The surface this binder covers is a stretch of helix near the target's C-terminal end, the loop that follows it, and a small patch from earlier in the chain. The target is an ArsR family transcriptional regulator from Oceanospirillales, and the binder is a nanobody.

Here is the target: MTPVELMKLLADETRLTSVIAMKSGPRCVCDLMEILQLSQPKVSRHLAILREAGLVETERRGQWVYYSLVPQLPAWVDQTINALAPVVIESVMESTPGITITPGESSACC

And here is the starting nanobody: DVQLQESGGGLVQAGGSLRLSCAASGSILSMQLMGWWRQAPGKEREFVARILGDKDIRLADSVKGRFTISIDSAENTLALQMNRLKPEDTAVYYCFAWRNGGYWGQGTQVTVSS

Modelled complex:
Amino acid sequence: MTPVELMKLLADETRLTSVIAMKSGPRCVCDLMEILQLSQPKVSRHLAILREAGLVETERRGQWVYYSLVPQLPAWVDQTINALAPVVIESVMESTPGITITPGESSACC
Amino acid sequence: DVQLQESGGGLVQAGGSLRLSCAASGSILSMQLMGWWRQAPGKEREFVARILGDKDIRLADSVKGRFTISIDSAENTLALQMNRLKPEDTAVYYCFAWRNGGYWGQGTQVTVSS
């Protein structure tokens, strides 16, 4: 993955926020729909883009699919995401009153 | 992995002051973002104040000039000094920290009587 490829992937508010939300742990589509305030088809489309680019992986847990960041990402990729995280989190929590991003996975996965 | 514990809430007369503290289980200087949000009954949780790193401070317009946010590295705590309190400041105050994920405390009640 090149720096330009990473920047192109993150140059979308939905994809950027999804990646940051996954820093705290695996997320199912319902978690991301709540955080992003978007429909399932829209969220799923962006998650597919991230998975095909090799930034995100999936795991099936019973009837649900969980999304997480690939654990073997290059250090510079991980550090780039970490540097963006507090600014993105502040913006998300400001624009979506009552929304919070907590560690771990949601117990209410659909 | 990070645990946050608020203290210093209570009942205070309008015009009074309170100092809230948030103790962290990990090094507070390692947090990328720390801050305070509050939630009044029947309302959404709202922003109060935050520090990005150790120097970039932002306060909500409604508390500017009355509240001060600071880090006490010796005590490993985040502080919120609240002066000239108003009844509309009545809320549960939550500490928040971000370090590879978001962490919330359980909150401390602040009640301002007229």

We number straight along each chain, with no antibody scheme. All the structures are models, and every effect on binding is an estimate that no experiment has tested. Each mutant is compared with the parent, meaning the best design so far.

We begin by checking F to M at position 96 with N to R at position 100 in silico, and it looks like a major downgrade. In the parent, the binder's F96 rests against the target's I89 and M93, while its N100 only grazes the target's K23, S24 and N82. The mutant has no reliable pose. Losing a flat ring could hurt, as could bringing a positive charge near K23, but we cannot separate the two.

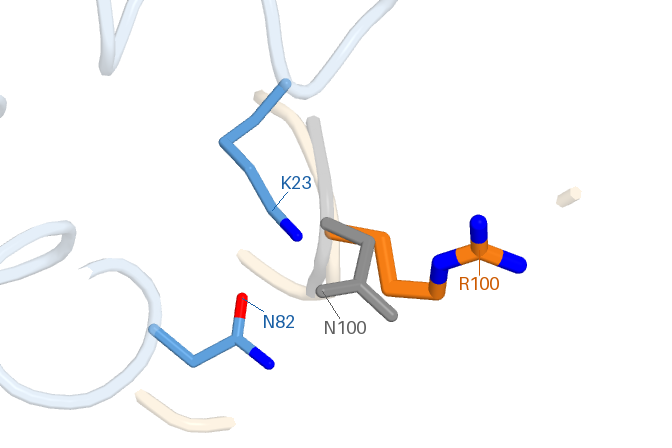
N to R at position 100, laid onto the parent's pose near target K23 and N82, with the old side chain gray, the new one orange and target residues blue. Here and below, any dashes link polar atoms that lie close in one sampled model; the text goes by what most predictions agree on, which may be fewer bonds.

A quick pass on L to I at position 52 with R to A at position 58 predicts much weaker binding. The binder's L52 lies against target P86, and its R58 forms salt bridges with target E90 and E94. Alanine cannot pair with those acids, a plausible cost, although the model finds no dependable placement to inspect.

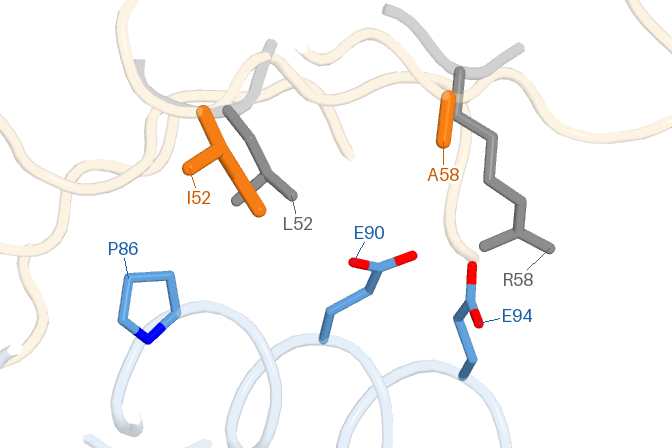
L to I at position 52 and R to A at position 58, with target P86, E90 and E94.

For G to A at position 101, predicted affinity rises. The glycine, in CDR3, hardly reaches target S24, whereas alanine settles against T102 and P103 in the target's loop. The binder's N100 also gains contact with target K23. A methyl group seems to fill a small gap, and may steady CDR3 too. This becomes the parent.

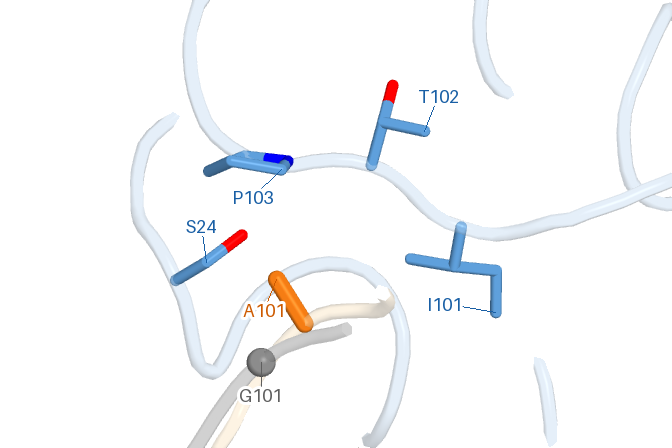
G to A at position 101, with target S24, I101, T102 and P103.

With G to D at position 102, the binder is modeled as binding far less tightly. The backbone hydrogen bond to target I101 survives, and aspartate adds another bond to that residue's backbone, along with packing on target T100 and I101. Elsewhere, contacts with target P86, P97 and T102 go while others appear. The contacts alone don't explain so large a drop; perhaps a charge is costly to bury here.

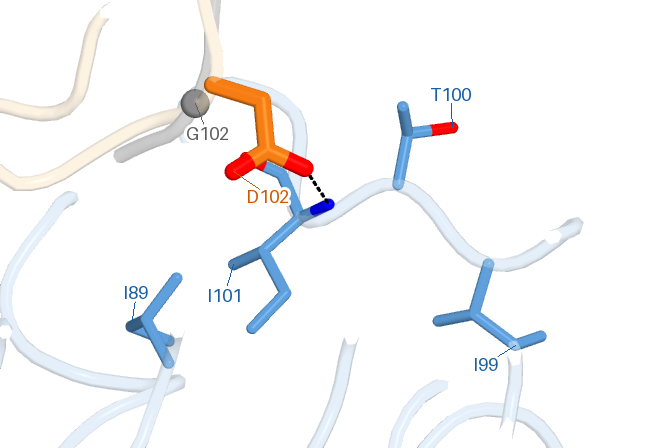
G to D at position 102, with target I89, I99, T100 and I101.

Checked in silico, L to Y at position 52 with D to S at position 56 looks like an upgrade. Tyrosine keeps leucine's contact with target P86, extends to V87 and hydrogen-bonds to E90. Position 56 has no lasting contact either way. The binder's N100 gains packing and a backbone hydrogen bond with target S24, while its W98 leaves target A85. Tyrosine is the likelier contributor, though the swaps come together, and we carry both forward.

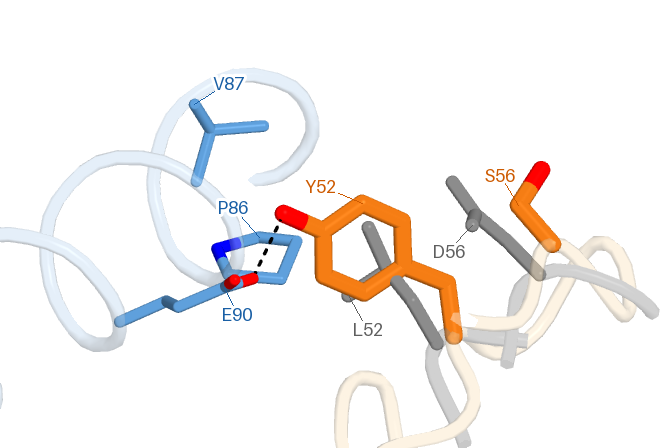
L to Y at position 52 and D to S at position 56, with target P86, V87 and E90.

A quick calculation on L to S at position 29 with W to F at position 98 comes out roughly binding-neutral. Neither residue at 29 holds on to the target. At 98, tryptophan touches the target's I20, I89 and I101, and phenylalanine keeps only I89. The binder's F96 also loses I89, and its N100 loses the bond to S24. A smaller ring seems tolerable despite those losses, but the parent stays.

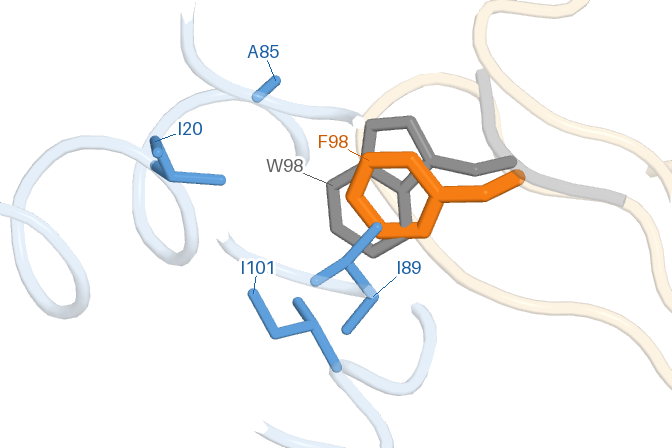
W to F at position 98, with target I20, A85, I89 and I101.

For Y to L at position 52 with Y to G at position 103, predicted affinity falls steeply. This removes the ring that covers target P86 and V87 and bonds to E90, along with the ring that lies on target P103. No convincing pose emerges. Since the starting design docks with leucine at 52, I suspect the glycine adds to the damage.

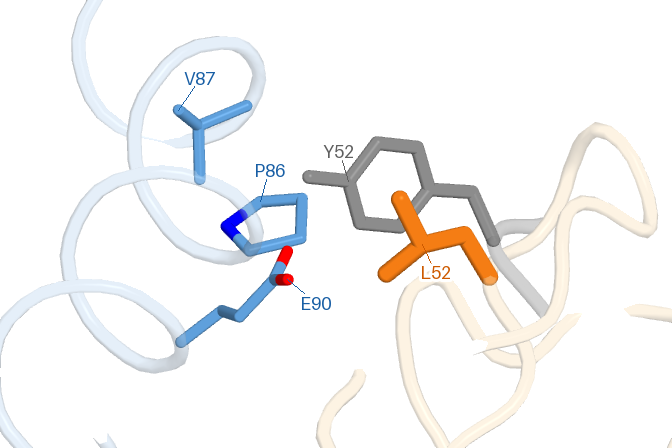
Y to L at position 52, with target P86, V87 and E90.

With Y to L at position 52 and N to D at position 100, the binder is expected to bind less tightly. Leucine only brushes target P86, giving up V87 and the bond to E90. Aspartate still touches target S24, but loses the backbone hydrogen bond there and the contact with K23. We might expect an acid to suit that lysine, yet no salt bridge appears.

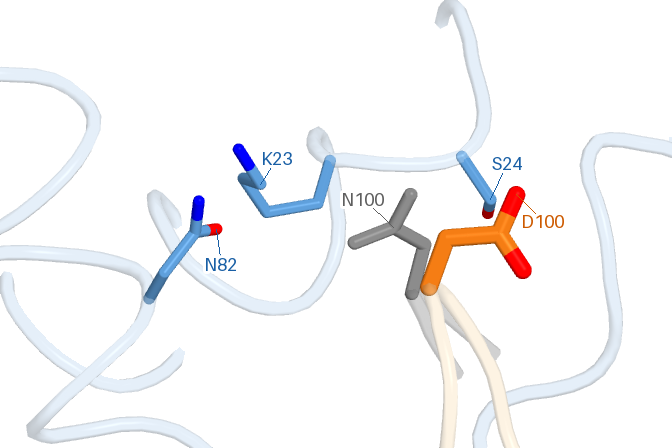
N to D at position 100, with target K23, S24 and N82.

We check R to K at position 58 with F to L at position 96, and the computed result is a severe downgrade, without a trustworthy pose. Both swaps look conservative. But lysine lacks the broad, forked tip that arginine offers target E90 and E94, and leucine lacks the flat face that phenylalanine offers I89 and M93. Either difference could matter.

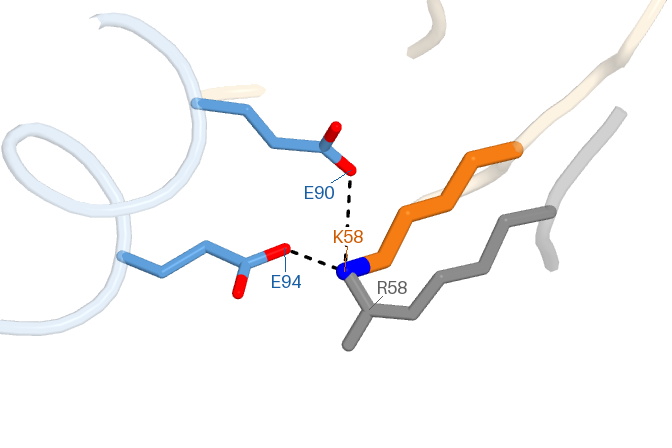
R to K at position 58, with target E90 and E94.

A quick pass on W to L at position 98 predicts a heavy loss of binding. The tryptophan spans the target's I20, I89 and I101, and with leucine the model cannot settle on a complex. This swap stands alone, and phenylalanine was tolerated here, so the site seems to want an aromatic ring rather than just any greasy side chain.

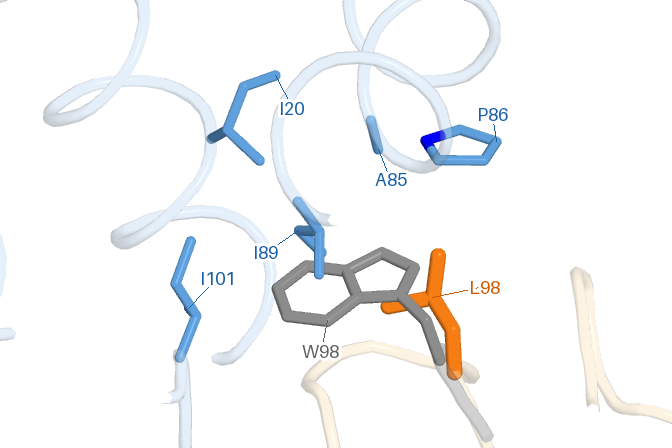
W to L at position 98, with target I20, A85, P86, I89 and I101.

For W to Y at position 98 with G to M at position 102, predicted affinity rises. Tyrosine keeps target I89 and trades I20 and I101 for A85. Methionine retains the backbone bond to target I101 and reaches across I89, M93, I99, T100 and I101. The binder's D1 picks up target P103, while its F96 loses I89 and its W104 loses T100. A flexible, uncharged chain plausibly fills the space between helix and loop in a way aspartate cannot. The pair goes into the parent, with the credit undivided.

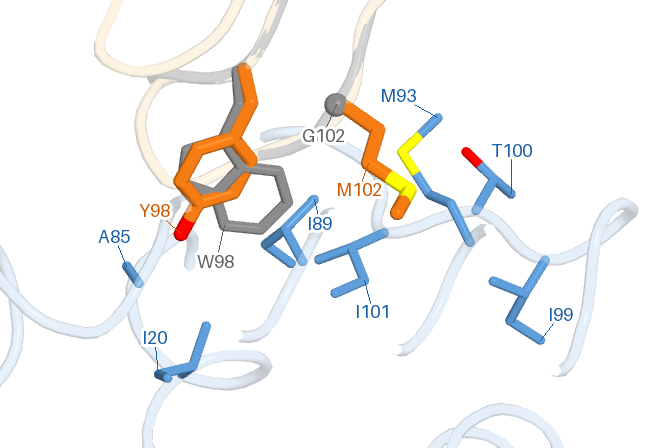
G to M at position 102 and W to Y at position 98, with target I20, A85, I89, M93, I99, T100 and I101.

With Y to I at position 98 and N to Q at position 100, modeled binding is far weaker, and the placement is uncertain. Isoleucine takes away the ring lying on target A85 and I89, echoing the leucine result. Glutamine lengthens a side chain already nestled against target K23 and S24, which may contribute.

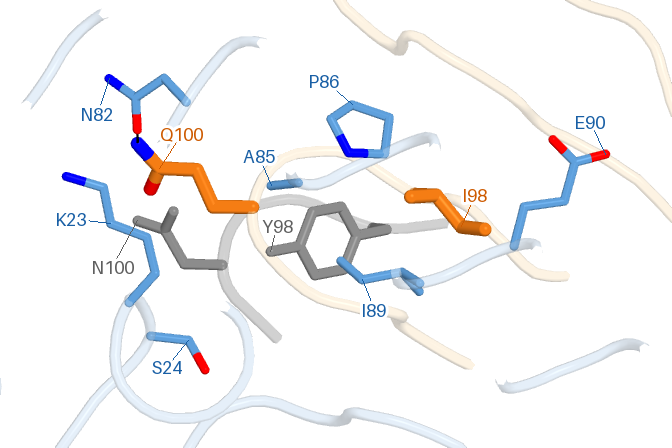
N to Q at position 100 and Y to I at position 98, with target K23, S24, N82, A85, P86, I89 and E90.

In silico, Y to S at position 52 with N to K at position 100 looks like a big downgrade. Serine holds none of tyrosine's contacts, and lysine replaces asparagine's packing and bond to target S24 with a backbone bond to K23. The whole binder shifts. Its framework residues R45 and F47 meet the target, while its D1 and A101 lose target P103 and its M102 loses I99. The new contacts apparently fail to compensate.

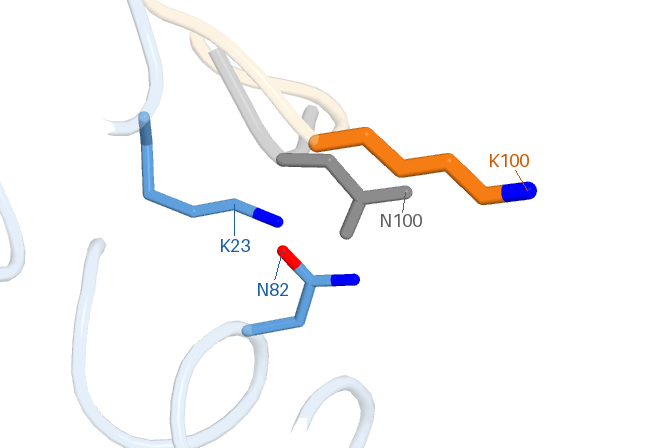
N to K at position 100, with the parent laid onto the new pose near target K23 and N82.

A quick pass on Y to L at position 52 with M to G at position 102 predicts weaker binding. Again leucine scarcely reaches target P86. Glycine preserves the backbone bond to target I101 but gives up all of methionine's packing. The binder's F96 and W104 regain their old contacts, while its D1 loses target P103 and its L33 loses I89. This fits useful roles for tyrosine and methionine without isolating either.

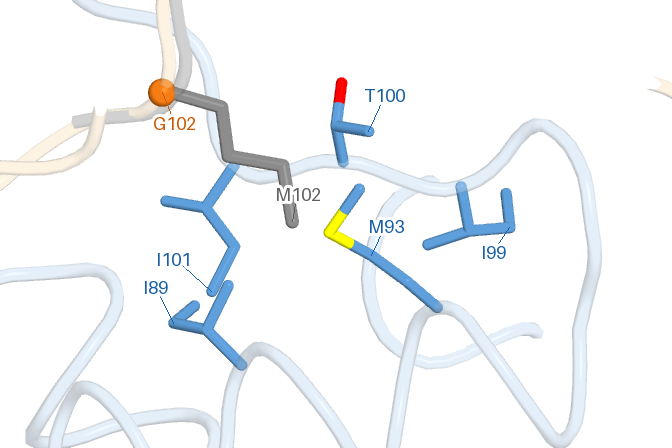
M to G at position 102, with target I89, M93, I99, T100 and I101.

For A to S at position 101, computed affinity falls sharply. Serine keeps target P103 but loses T102, and the binder's D1 and Y103 both come away from P103. That is a lot for one hydroxyl. Since alanine also outperforms glycine, I infer a snug spot that prefers a small nonpolar group.

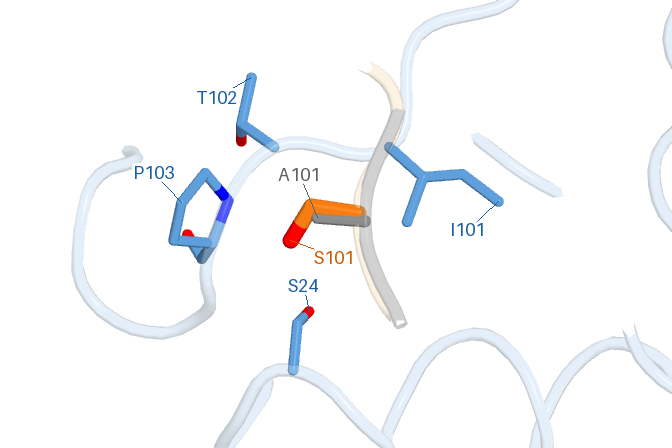
A to S at position 101, with target S24, I101, T102 and P103.

With L to F at position 33, the binder is predicted to bind much less tightly. In the parent, this CDR1 leucine sits against I89 and E90 on the target's helix. The bulkier ring may not fit, though without a credible pose that remains a guess.

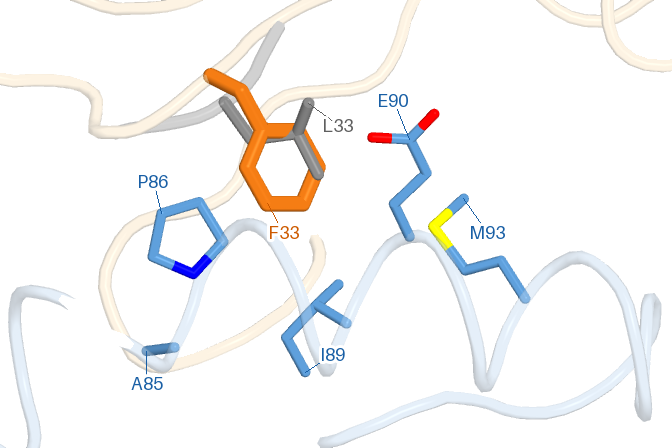
L to F at position 33, laid onto the parent's pose near target A85, P86, I89, E90 and M93.

That leaves our best design, which carries Y52, S56, Y98, A101 and M102. It has a confidently modeled interface and is predicted to bind far better than the starting nanobody.

Here is its sequence: DVQLQESGGGLVQAGGSLRLSCAASGSILSMQLMGWWRQAPGKEREFVARIYGDKSIRLADSVKGRFTISIDSAENTLALQMNRLKPEDTAVYYCFAYRNAMYWGQGTQVTVSS

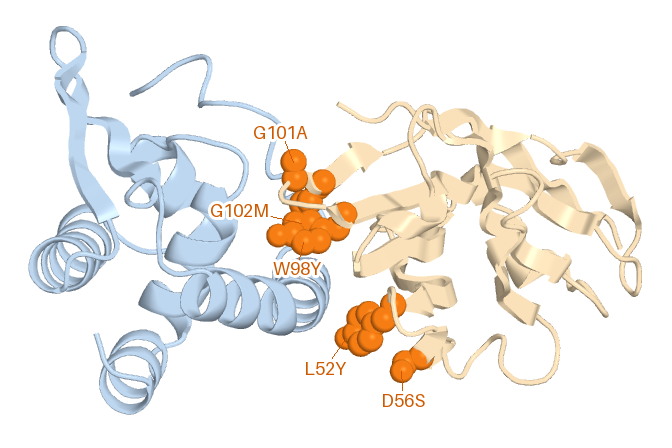
The final complex, with the target pale blue, the binder pale orange and the side chains that differ from the start as orange spheres.

So what does this target want? Along its helix, the predictions favor an aromatic at binder position 98 against A85 and I89, and a tyrosine at 52 that covers P86 and V87 while bonding to E90. They favor leucine at 33, and designs that keep F96 beside target M93 and R58 paired with target E90 and E94. The binder's Q32, W37, R50 and W104 also touch this helix, but are never varied.

Along the target's loop, they favor alanine at binder position 101, methionine at 102 with its backbone bonded to target I101, and tyrosine at 103 against target P103. The binder's N100 is worth keeping beside target K23 and S24, although the evidence for it, as for positions 52, 58, 96, 103 and the methionine, comes from paired swaps. The clearest things to avoid, each predicted to be costly on its own, are phenylalanine at 33, leucine at 98, serine at 101 and aspartate at 102.